# Fitting a helical minibinder to a Dyella antitoxin domain

A protein surface that mixes greasy and charged side chains poses two problems at once: a binder must cover the nonpolar groups without stranding the charges beside them. The helical site considered here offered methionine, leucine and tryptophan among polar neighbours, three acids and an arginine. It belonged to an antitoxin Xre/MbcA/ParS toxin-binding domain-containing protein from Dyella.

Target sequence: MMAEKSCFEKILVDIRRVDAMRDTLLSEAFSALEIMQSNLASMLLLNVGDRHLAERWMSTHRRAFGGRTAYEMLVDGELDVVWEKVSSEGREFDSIELGS

Starting binder, 83 residues: LEREFEEVYRILKALRRYLRREARRRGRKFRRIARRHDLVYDFFYRVKKKGRRYYSEEQLIKVLEFAISNIQEILRLIAEALA

Predicted complex (target, then binder):
């Protein structure tokens, strides 16, 4: 019988490998965005302040997009809606205060 | 660097006034362009107000480059809308 710790170690190794592959694909996708929609990509980078977070931001499923990612929104021709959401990310830092 | 921010701000503001005027006159195409420009204008203004207290010189240069690139794109969109 395989030890429980050894089973979870193999699962963790596999998860890390998939995450690394995903990170590579997200980086390649964002590089394409920087070419195809350079100003949108720039605004997102400036608002988020971190390239890895911007890469993941574009691939996060969002309620504001009806459960779609920003990339899916672009495929669907909803560029203006993506611009609105990206723009609002910067304002969240200014407007959110706990217990005000 | 502050001189460059003031100059770009003047350009962004003049373009904003033009686009808002044309959006009322020409309708939907210009309303979409005007809205895009408003988003860029509001972002640039927020950064300009905060300045060096919150942003490094490198970050401010990137914001300036971003603003200039957007002005060029907005001018292209205007040209397409007028064609």
């Amino acid at each position: 019988m395989m030890a429980e710790k050894s089973c979870f170690e193999k699962i963790l190794v596999d998860i890390r490998r998939v995450d690394a592959m995903r990170d590579t694909l997200l980086s390649e996708a964002f590089s394409a965005l920087e070419i195809m929609q350079s100003n949108l990509a720039s605004m997102l980078l400036l608002n988020v302040g971190d390239r890895h977070l911007a890469e993941r931001w574009m691939s996060t499923h969002r309620r504001a997009f009806g459960g779609r990612t920003a990339y899916e929104m672009l495929v669907d021709g909803e560029l203006d809606v993506v611009w609105e959401k990206v723009s609002s990310e910067g304002r969240e830092f200014d407007s959110i205060e706990l217990g005000s | 660097l502050e001189r460059e921010f003031e100059e770009v701000y003047r350009i962004l503001k003049a373009l904003r006034r033009y686009l808002r005027r044309e959006a009322r006159r020409r309708g939907r195409k210009f309303r979409r362009i005007a809205r895009r420009h408003d988003l860029v204008y509001d972002f640039f203004y927020r950064v300009k107000k905060k300045g060096r207290r919150y942003y490094s010189e490198e970050q401010l240069i990137k914001v300036l480059e971003f603003a200039i690139s957007n002005i060029q794109e907005i001018l292209r969109l205007i040209a397409e809308a007028l064609a």

The binder's second helix faced target Trp83 and the charged residues, and also reached Met43, Leu46 and Asn47. Its third helix lay against the stretch from target Asn39 to Leu46. Every structure, and every verdict on binding, came from computation rather than experiment. Each round made one substitution in the reference, meaning the best design up to that point.

## 1. p.Ile61Arg

Binder Ile61, on the third helix, had no stable contact with the target. With arginine in its place, predicted affinity increased, and the variant became the reference. Arg61 formed no lasting contact either, so the interface did not explain the gain.

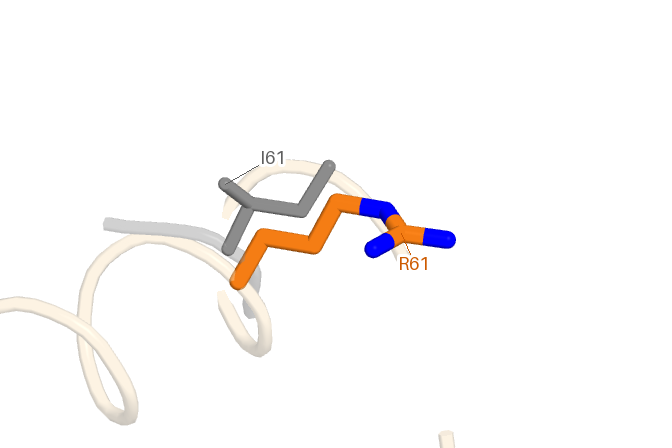
The p.Ile61Arg site, with the old side chain gray and the new one orange; target residues, blue in these close-ups, are too distant to appear here. In every panel, a dashed line is a polar contact in that particular model; only those that persist from model to model count as bonds in the text.

## 2. p.Lys50Arg

Lys50, on the binder's second helix, formed a salt bridge with target Asp94. Exchanging it for arginine made the design far less likely to bind, by the model. No reliable placement on the target emerged. Since the positive charge was preserved, simple electrostatics could not account for the result, and Lys50 stayed.

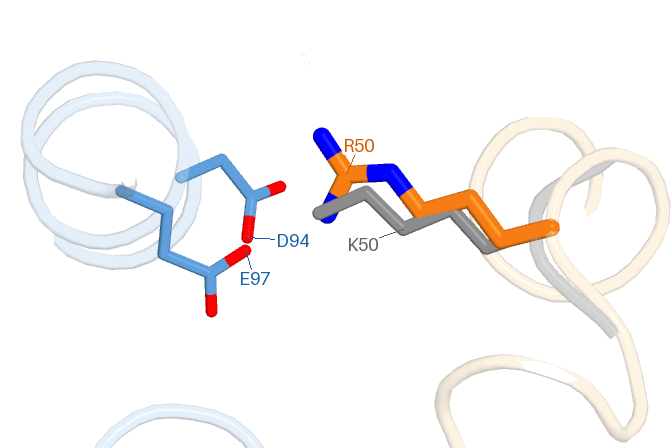
The p.Lys50Arg variant laid onto the earlier design's pose, with target Asp94 and Glu97.

## 3. p.Phe66His

Phe66, on the binder's third helix, rested against target Ser42, Met43 and Leu46. Histidine here was computed to be strongly unfavorable, and the complex had no dependable arrangement. Its smaller, more polar ring was probably a poor cover for the methionine and leucine.

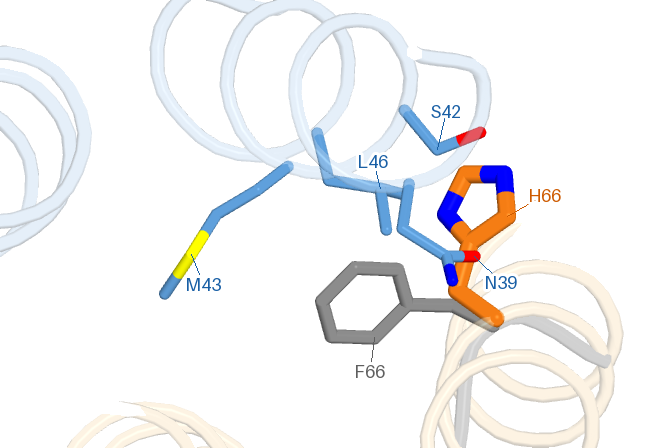
The p.Phe66His variant laid onto the earlier design's pose, with target Asn39, Ser42, Met43 and Leu46.

## 4. p.Arg46Ser

Binder Arg46 paired with target Asp94 while sitting near the like charge of target Arg91. When it became serine, predicted affinity decreased sharply. The binder's position was left uncertain. Serine is short and neutral, so the salt bridge it could not make may have been worth more than any relief from repulsion.

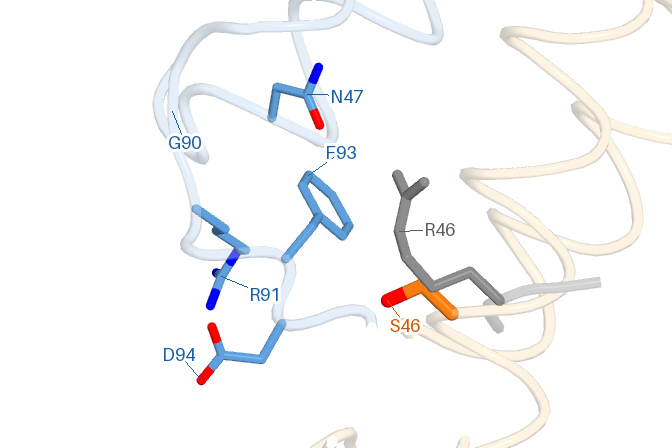
The p.Arg46Ser site, with target Asn47, Gly90, Arg91, Phe93 and Asp94.

## 5. p.Arg36Trp

Binder Arg36 did two jobs, bridging to target Asp80 and lying against Trp83. The tryptophan variant was predicted to bind much more weakly and could not be placed with confidence. An indole could in principle stack with Trp83, but it lacks both the charge and the flexibility of arginine, and either might have mattered.

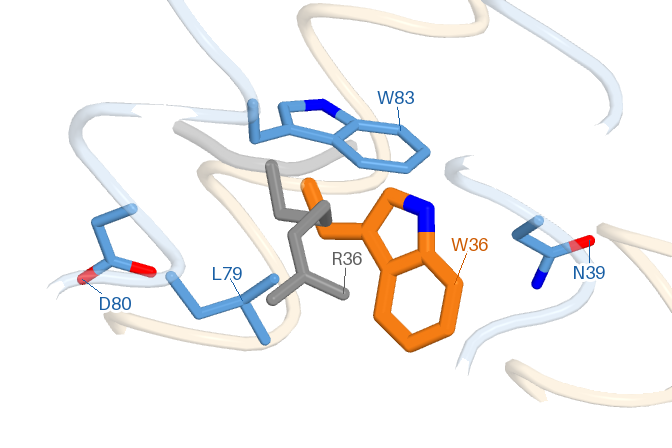
The p.Arg36Trp site, with target Asn39, Leu79, Asp80 and Trp83.

## 6. p.Arg32Gln

One helical turn away, binder Arg32 made another salt bridge to target Asp80. The modelled interface deteriorated with glutamine at this position. Gln32 only grazed the aspartate, suggesting that a shorter, neutral amide could not stand in for the ion pair.

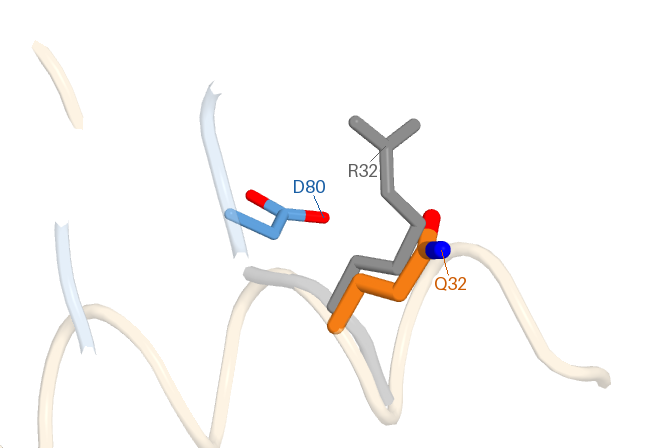
The p.Arg32Gln site, with target Asp80.

## 7. p.Leu39Tyr

Binder Leu39 nestled against target Trp83, Glu84 and Ser87. Changing it to tyrosine was computed to be highly unfavorable. Tyr39 touched the same three residues, and binder Arg46 gained contact with target Arg91, but the salt bridge from binder Arg35 to Glu84 disappeared. The larger ring may have disturbed that neighbouring pair.

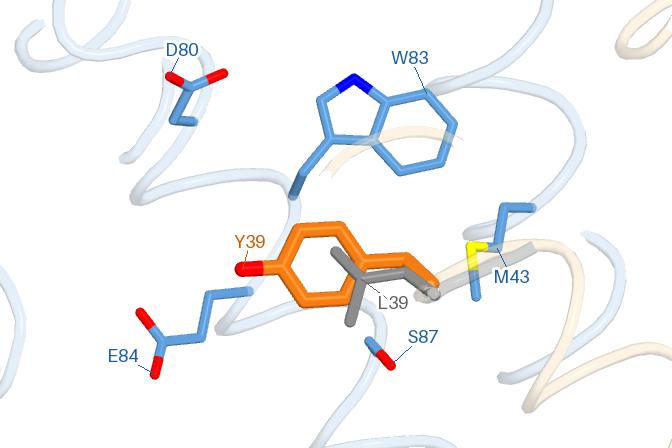
The p.Leu39Tyr site, with target Met43, Asp80, Trp83, Glu84 and Ser87.

## 8. p.Leu39Ile

The same leucine, in contact with target Trp83, Glu84 and Ser87, was next replaced by its isomer. By the model, this design was less likely to bind. Ile39 retained Trp83 and Glu84 but touched Met43 instead of Ser87. Isoleucine branches closer to the backbone, so shape, and not just hydrophobicity, appeared to count here.

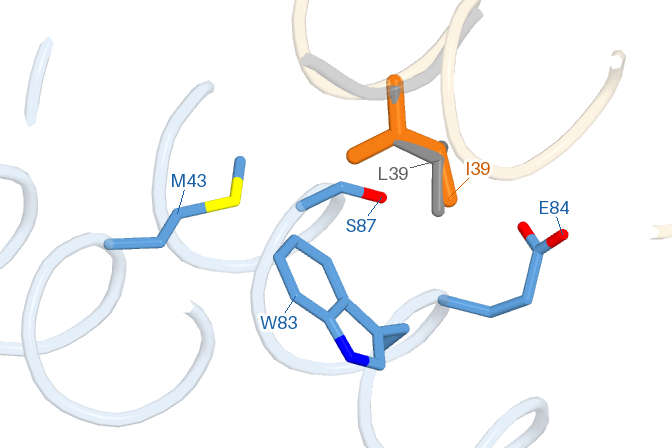
The p.Leu39Ile site, with target Met43, Trp83, Glu84 and Ser87.

## 9. p.Asn70Gln

Asn70, on the binder's third helix, sat against target Asn39. Lengthening it to glutamine caused a large decrease in predicted affinity, with no trustworthy binding geometry. The amide group was unchanged, so the extra methylene may have been difficult to accommodate.

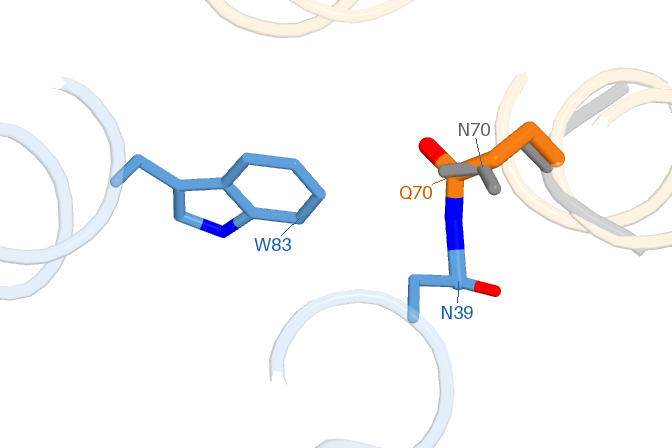
The p.Asn70Gln site, with target Asn39 and Trp83.

## 10. p.Arg36Met

Binder Arg36, the partner of target Asp80 and Trp83, was changed to methionine. This variant was much less likely to bind, by the model, and its orientation on the target was unresolved. Methionine is flexible, yet it fared badly just as tryptophan had, pointing to the missing guanidinium group as a plausible common cause.

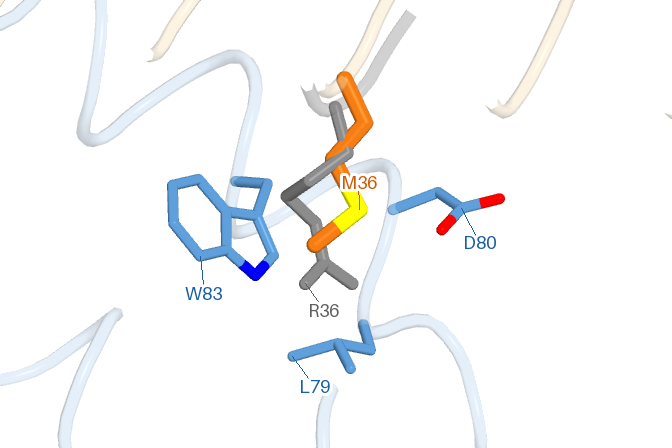
The p.Arg36Met site, with target Leu79, Asp80 and Trp83.

## 11. p.Arg35Leu

Binder Arg35 lay along target Glu84 and formed a salt bridge with it. With leucine, the design was predicted to bind more weakly. Leu35 made no persistent contact with the target, presumably lacking the reach and charge to engage the glutamate.

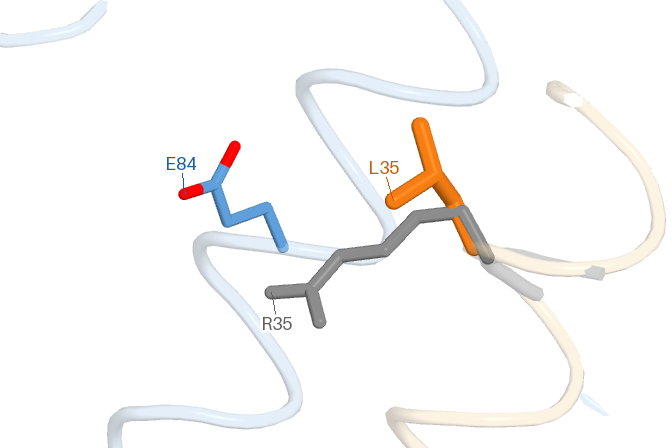
The p.Arg35Leu site, with target Glu84.

## 12. p.Arg35Glu

This substitution reversed the charge of binder Arg35, the salt-bridge partner of target Glu84. The modelled interface deteriorated severely. Glu35 likewise held no contact with the target. Repulsion between the two carboxylates could explain why it cost more than neutral leucine.

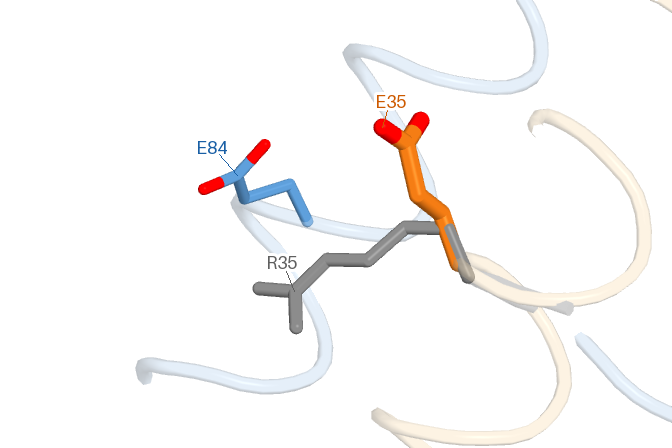
The p.Arg35Glu site, with target Glu84.

## 13. p.Arg35Trp

Tryptophan then replaced binder Arg35 in its position against target Glu84. Predicted affinity decreased steeply. Trp35 still touched the glutamate but could not form an ion pair. Binder Arg36 also lost its bridge to Asp80, and binder Asn70 lost contact with target Asn39, so the bulky ring may have shifted the wider interface.

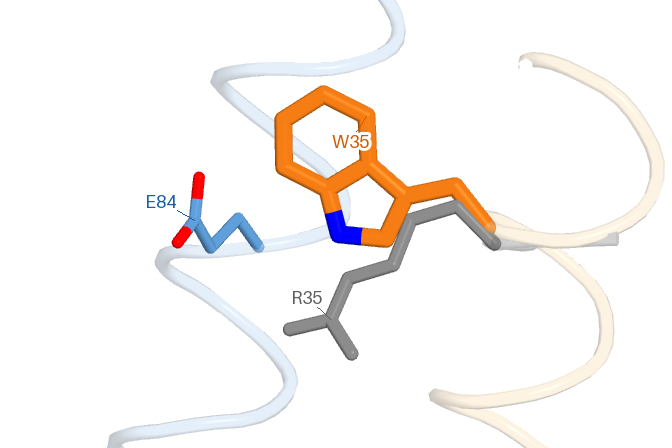
The p.Arg35Trp site, with target Glu84.

## 14. p.Gln59Tyr

Binder Gln59, on the third helix, had no stable contact with the target. With tyrosine there, the design was predicted to bind more tightly and became the reference, carrying Arg61 along. Tyr59 leaned against target Leu46 and hydrogen-bonded to its backbone. Tyrosine probably suited this spot because it combines a ring for nonpolar contact with a hydroxyl for hydrogen bonding.

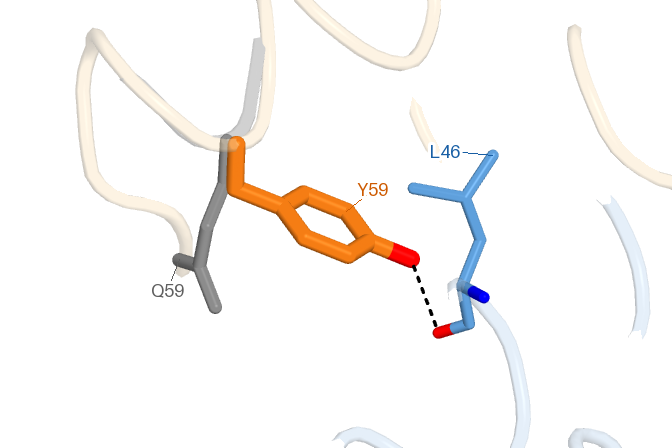
The p.Gln59Tyr site, with target Leu46.

## 15. p.Leu39Tyr

With Tyr59 now present, tyrosine was tried again at binder Leu39, which still touched target Trp83, Glu84 and Ser87. It was computed to be unfavorable, though less so than in round 7. Tyr39 kept those contacts and binder Asn70 gained a hydrogen bond to target Asn39, but the bridge between binder Arg35 and Glu84 was again lost. That recurrence supported the inference that the ring interfered with the pair.

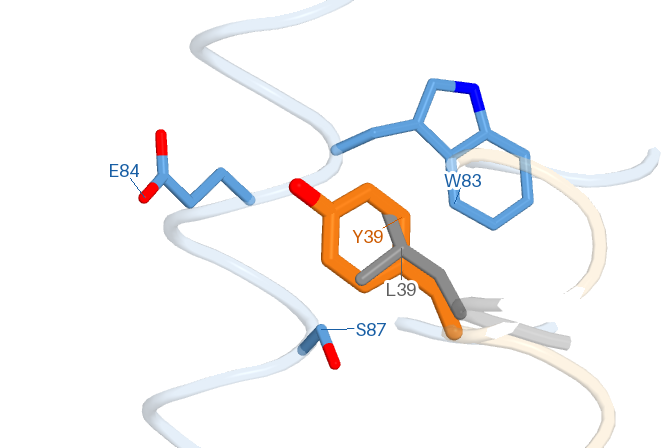
The p.Leu39Tyr site, with target Trp83, Glu84 and Ser87.

## 16. p.Lys50Arg

Binder Lys50, still paired with target Asp94, was also changed to arginine in the Tyr59 background. Predicted affinity was essentially unchanged, and the reference stood. Arg50 made only marginal contact with Asp94. The contrast with round 2 suggested that Tyr59 made the interface more tolerant, although the contacts did not establish this.

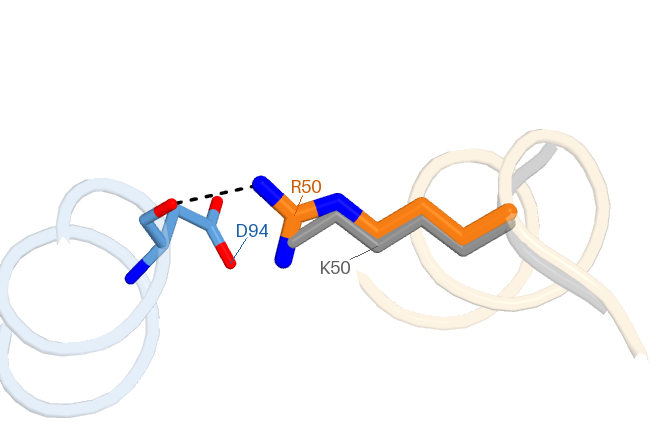
The p.Lys50Arg site, with target Asp94.

## The final design and what the target wants

The best design was the reference from round 14, carrying p.Ile61Arg and p.Gln59Tyr. It was far more likely to bind than the starting design, by the model, and its interface was predicted with confidence.

Final binder: LEREFEEVYRILKALRRYLRREARRRGRKFRRIARRHDLVYDFFYRVKKKGRRYYSEEYLRKVLEFAISNIQEILRLIAEALA

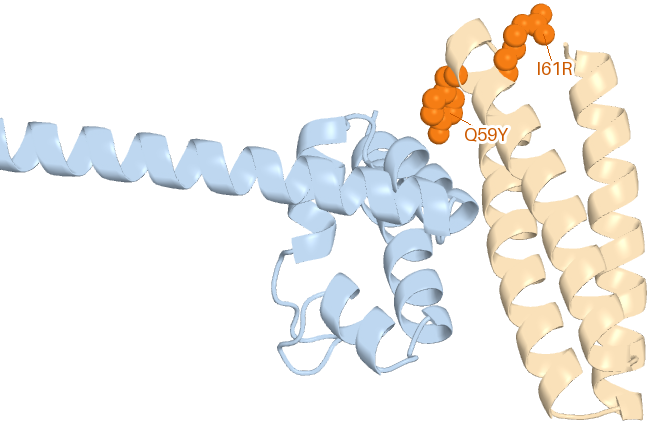
The final complex, with the target pale blue, the binder pale orange and the side chains that differ from the start as orange spheres.

The predictions favored a nonpolar core of well-matched shapes: binder Leu39 and Val40 against target Trp83, Phe43 against Met43, Leu46 and Asn47, and Val63 and Phe66 against Leu46, with Phe66 also covering Asn39, Ser42, Met43 and Trp83. Tyr59 extended this core and added a backbone hydrogen bond. Target Asn39 was met by the polar binder residues Ser69, Asn70 and Glu73. Positions 40, 43, 63, 69 and 73 were never varied, so their roles rested on modelled contacts alone.

Around the core, the predictions favored long, positive binder side chains facing the target's acids: Arg32 for Asp80, Arg35 for Glu84, and Arg46 and Lys50 for Asp94. Arginine was also preferred at 36, although it retained only its Trp83 contact in the final model, and at 61, for reasons the contacts did not reveal.

The changes to avoid, by the model, were removing or reversing the charges at 32, 35, 36 and 46, enlarging or rebranching Leu39, putting a more polar ring at 66, and lengthening Asn70. Arginine at 50 was at best neutral.